User: Here is an 87-residue minibinder for thioredoxin-like protein 4B from flowering plants, possibly a single domain of that protein.

Target: MSYTEETLTEKREVNSIIRDTLDKVLVLRFGRSSDPVCLQLDDILAKSARDVSKFARVALADIDSEDVQVYVKYFDITLIPSTIFFFNAHHMKMDSGYV

Starting design: MSDFDVREFEEELRRMPPGSEKAEALKNTMLFLLMPARFLERIIEDDEIDPRVRRKARELAEEIKESVADLYEEFMEEQARARRRRR

How does the binder sit?

Model: Its second helix lays F32, L33, M35, P36, F39 and L40 across a largely hydrophobic target surface that includes V25, L45, V52, F85, F87 and M92. Its third helix runs past the target's F55 and F87, and binder K56 forms a salt bridge with target D23. Every structure and binding outcome here is computed, not measured.

User: E10, in the binder's first helix, has no steady contact with the target. What does E10A do?

Model: Predicted affinity rises, and this design becomes the template, the base for further substitutions. A10 makes no steady contact either, so the interface offers no explanation. Alanine may simply suit the helix.

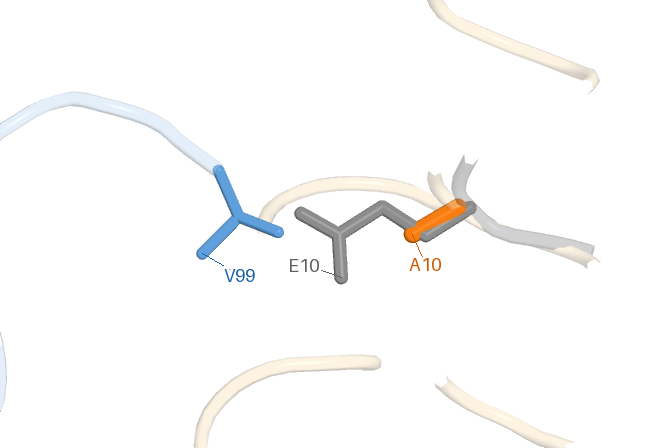
E10A near target V99, with the old side chain in gray, the new one in orange and target residues in blue. The close-ups each come from a single predicted structure, whose polar contacts are dashed; the description keeps to bonds found in a majority of the models.

User: What about M35Q+K56Y? M35 touches the target's F85 and V99, while K56 pairs with D23 and rests against F87.

Model: Predicted affinity is lower, so the template stays. Q35 meets target F85 and Y98. Y56 keeps F87, but an uncharged tyrosine cannot form the salt bridge. That is a plausible cost, though the substitutions are not separated here.

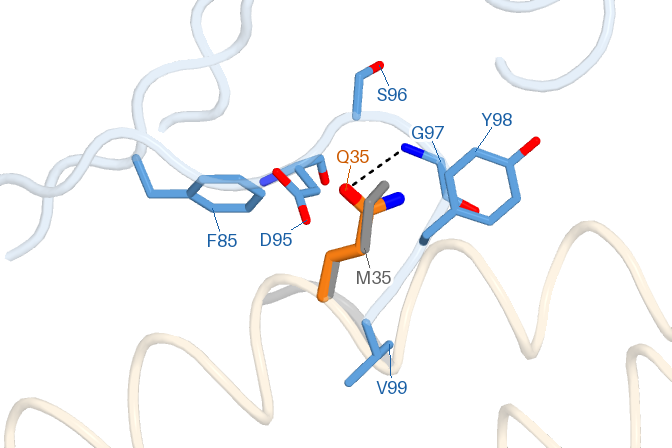
M35Q with target F85, Y98 and V99.

User: And M35Q+R42L? M35 has those same neighbors, and R42, further along the second helix, touches target M92.

Model: This pair raises predicted affinity and joins the template. Q35 retains target F85 and V99, while L42 reaches both M92 and M94. Leucine may suit these methionines better than a charged arginine does. Since M35Q appears in both pairs, their different outcomes point to K56Y, R42L or both.

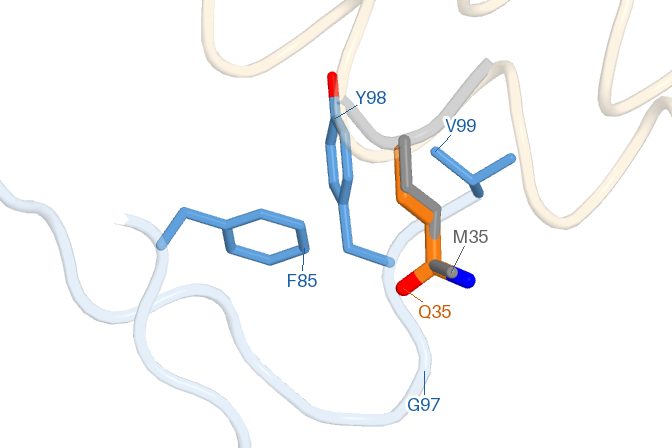
M35Q beside target F85 and V99.

User: How does F32M+L34W+R38Q fare? F32 sits among the target's V27, L41, L45 and V52, L34 touches V99, and R38 touches M94.

Model: Predicted affinity falls, and none is kept. M32 contacts target L41, I44 and L45 but leaves V27 and V52. W34 has no steady partner, while Q38 stays with M94. Lost hydrophobic contact at binder position 32 or 34 could be responsible.

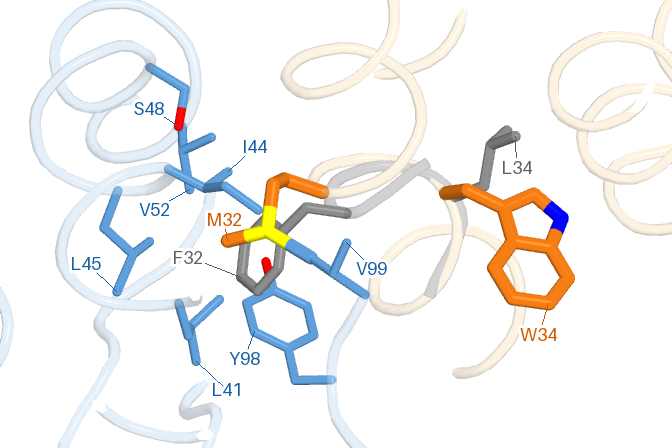
F32M and L34W with target L41, I44, L45, V52 and V99.

User: What happens with F32D alone, replacing the ring in that same hydrophobic cluster?

Model: Predicted affinity falls sharply, leaving the template unchanged. D32 hydrogen bonds to target S48 but loses all the ring's hydrophobic partners. One hydrogen bond probably cannot repay that loss plus the cost of placing a charge in oily surroundings.

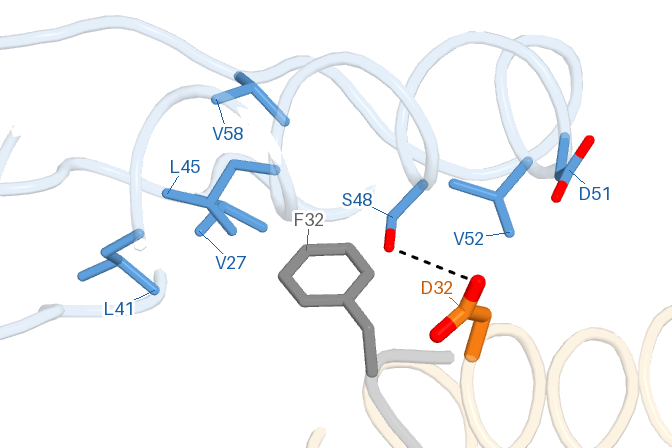
F32D with target V27, L45, S48 and V52.

User: Take F39W+E63M. F39 lies against the target's V25, F85, F86, F87, H91 and M92, and E63, in the third helix, touches F55.

Model: Predicted affinity is far lower, and the pair is dropped. No reliable bound arrangement emerges, so there are no new contacts to read. Tryptophan may be too bulky for this enclosed position, but E63M could also contribute.

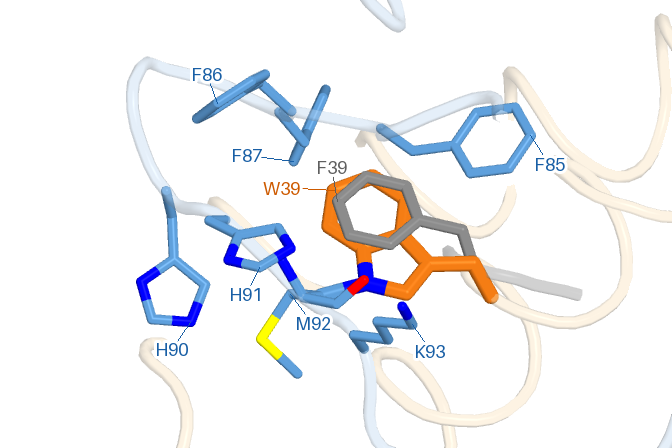
F39W with target F85, F87, H91 and M92.

User: What of N28D+F39L? It changes that same ring, along with N28, which touches target I44.

Model: There is a large fall in predicted affinity, so the template stands. D28 only grazes target I44. L39 contacts F85, M92 and M94 but loses V25, F86, F87 and H91. The smaller side chain may leave a gap, and the new charge beside an isoleucine may add a penalty.

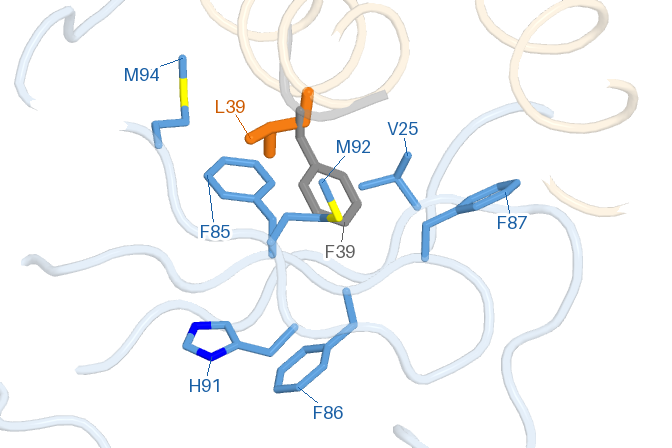
F39L with target V25, F85, M92 and M94.

User: In the third helix, A57 touches target F87, L60 touches K24, F55 and F87, and S67 touches F55. What does A57V+L60Q+S67H give?

Model: Much lower predicted affinity, with no trustworthy placement of the binder, and it is set aside. Valine could crowd target F87, or polar glutamine could serve the aromatic rings poorly, but the cause cannot be assigned to any one substitution.

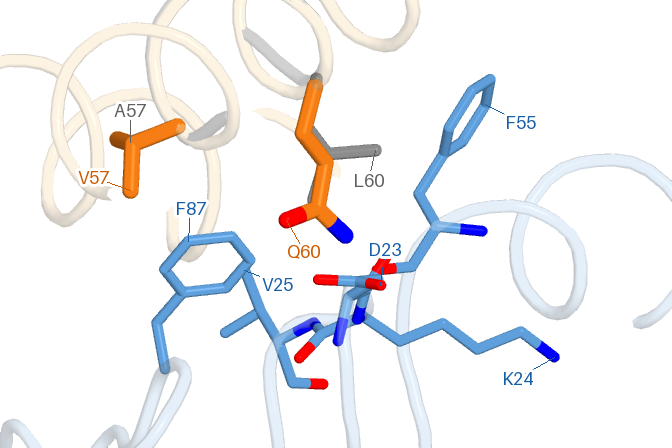
L60Q and A57V laid onto the earlier design's pose, near target K24, F55 and F87.

User: I43, in the second helix, only brushes the target's H90 and M92. What about I43F?

Model: Predicted affinity falls, so isoleucine stays. F43 contacts target F87 and H90, but binder F39 loses target H91 and binder V53 loses H90. The ring seems to gain its contacts at its neighbors' expense.

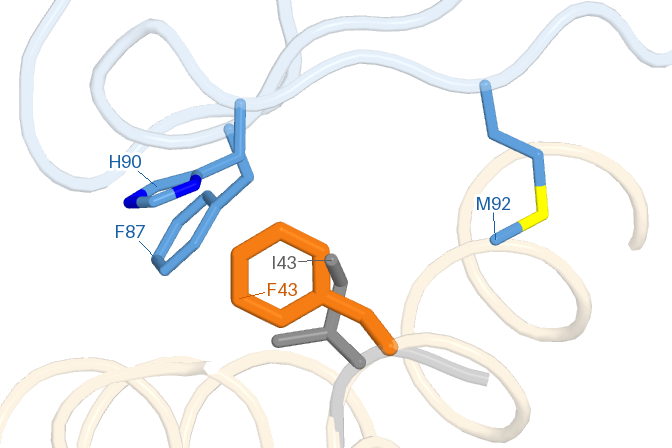
I43F with target F87, H90 and M92.

User: How about L33M+F39L+I64L? L33 touches target V52, F39 occupies its site by V25 and F85, and I64 touches F55.

Model: Predicted affinity is far lower, and the template holds. M33 spreads across target D51, V52 and F55, and L64 keeps F55. L39 again loses V25, F86, F87 and H91. Two large falls share F39L, which makes it a suspect, although neither isolates it.

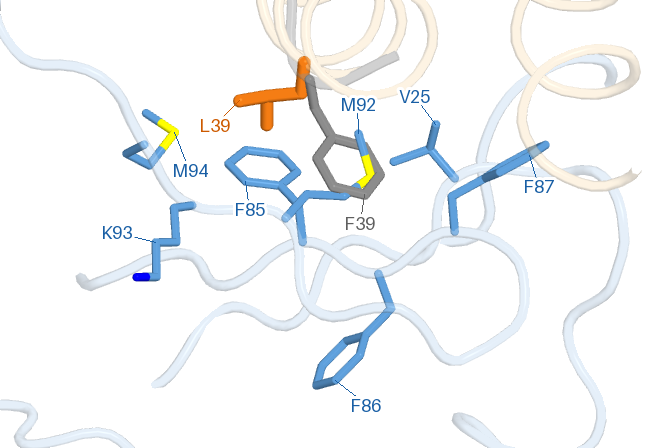
F39L among target V25, F85, F87 and M92.

User: And P36I+F39V+I43A, all in the second helix? P36 touches only target V25, F39 reaches from V25 to M92, and I43 skims H90 and M92.

Model: Predicted affinity rises, and all three enter the template. I36 reaches target V25, V52 and A56. V39 contacts V25, F85, M92 and M94, while A43 makes only faint contact. Binder T29 also gains a hydrogen bond to target S48.

Replacing proline restores a backbone NH to the helix, and isoleucine may fill space that complements the smaller valine. Unlike L39, V39 keeps target V25, so the ring is dispensable in this combination. Credit belongs to the set.

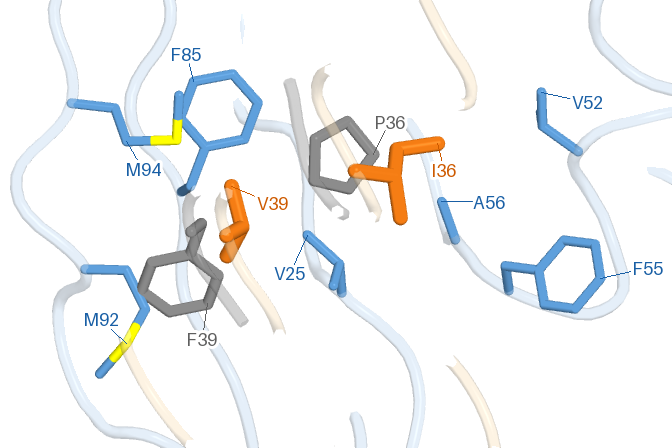
F39V and P36I with target V25, V52, A56, F85 and M92.

User: What does F32S+L40Y+L42I do? F32 now contacts the target's V27, L45, S48, V52, V58 and V99. L40 touches V25 and F87, and L42 touches M94.

Model: It lowers predicted affinity greatly and is not carried forward. Y40 keeps its neighbors and hydrogen bonds to the target backbone at V25 and F55, and I42 meets M92 and M94. S32, however, hardly reaches the target. Emptying that hydrophobic pocket is the likeliest cost, given the F32D result.

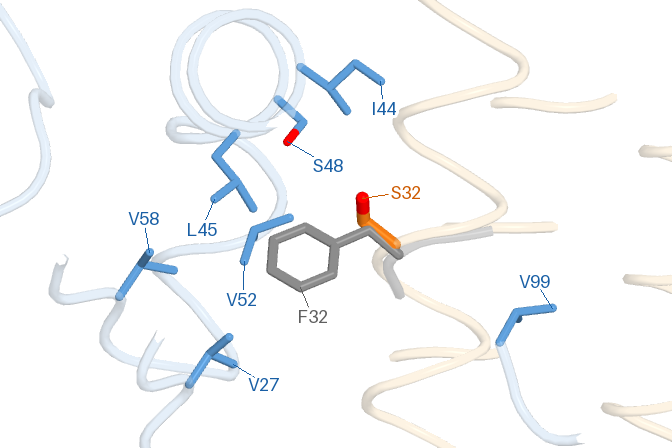
F32S with target V27, L45, V52 and V58.

User: What about F32L, with the ring starting from those same contacts?

Model: Predicted affinity is about unchanged, and the template keeps phenylalanine. L32 contacts just target L45 and V52. A substantial hydrophobic side chain against those residues apparently suffices, without an aromatic ring.

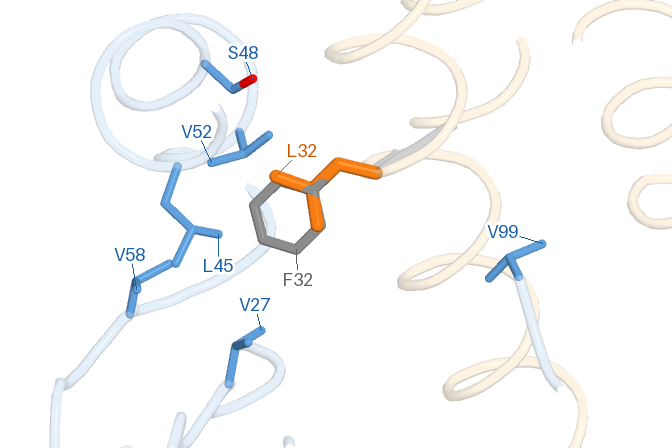
F32L with target L45, V52 and V58.

User: Consider Q35L+V39M+L60I. Q35 touches target F85 and V99, V39 touches V25, F85, M92 and M94, and L60 touches F87.

Model: Predicted affinity falls steeply, so these are discarded. L35 keeps the same partners, and I60 adds target D23 and F55. M39 loses V25 and M94. As with leucine, losing V25 accompanies a large fall, though other substitutions again cloud the inference.

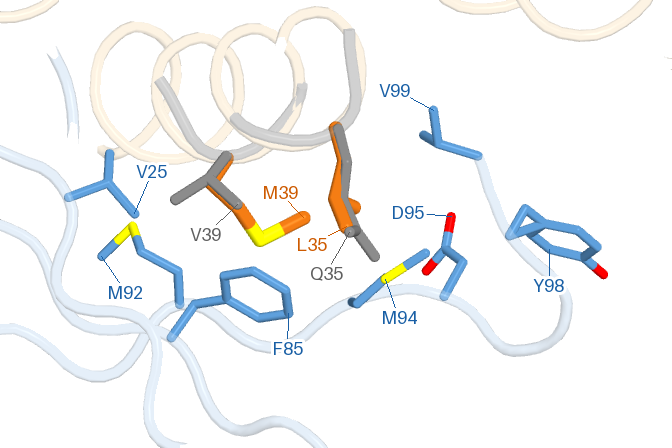
V39M and Q35L with target V25, F85, M92 and V99.

User: And Q35L by itself, at that position beside target F85 and V99?

Model: Predicted affinity is lower, and glutamine stays. L35 touches the same residues, so the contacts do not explain the loss. The fall is smaller than for the triple, suggesting that V39M, L60I or both add a cost of their own.

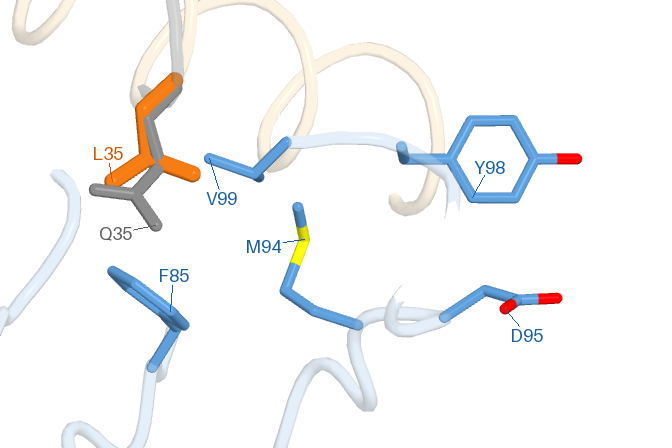
Q35L with target F85, Y98 and V99.

User: What does F32N do in the pocket lined by target V27, L45, V52 and V58?

Model: Predicted affinity is much lower, and the template is retained. N32 hydrogen bonds to target S48 but gives up the hydrophobic contacts. Asparagine is neutral, so charge alone is unlikely to explain the F32D result. The pocket appears to need nonpolar bulk.

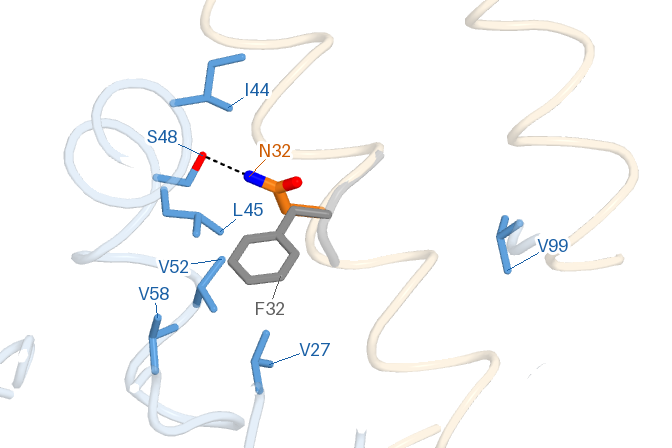
F32N with target L45, S48 and V52.

User: Which design comes out best overall?

Model: The one carrying E10A+M35Q+P36I+F39V+R42L+I43A. Its predicted affinity is far higher than the starting design's, and its interface is modelled with confidence.

Final design: MSDFDVREFAEELRRMPPGSEKAEALKNTMLFLLQIARVLELAIEDDEIDPRVRRKARELAEEIKESVADLYEEFMEEQARARRRRR

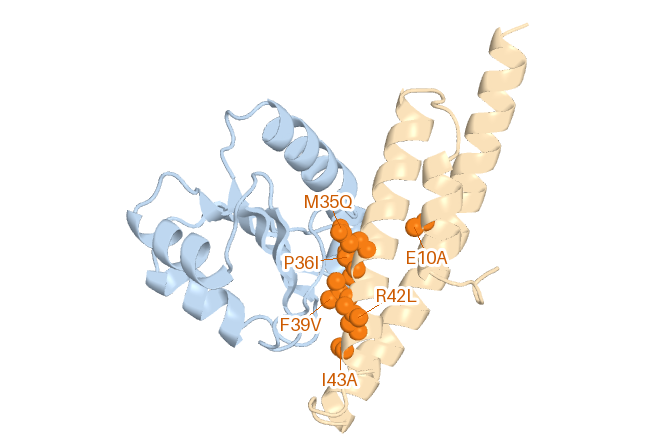
The whole final complex, with the target pale blue, the binder pale orange and side chains that differ from the start as orange spheres.

User: What does this target want from a binder?

Model: The predictions favor a hydrophobic face on the second helix, shaped to fit. The clearest requirement is binder position 32, where phenylalanine or leucine lies against target L45 and V52. Binder I36, V39 and A43 are favored together, with the first two covering target V25. Alongside them, L40 meets target F87 and L42 meets M94, while glutamine is preferred to leucine at position 35.

In the third helix, binder A57 and L60 rest against target F87, and I64 against F55, though their roles are not tested singly. Polar contacts include binder T29 with target S48 and binder E63 with target K54.

The predictions argue against small polar or charged residues at binder position 32, even with a hydrogen bond, and against phenylalanine at 43. Less certainly, since other substitutions accompany them, they disfavor tryptophan, leucine or methionine at 39 and tyrosine in place of K56.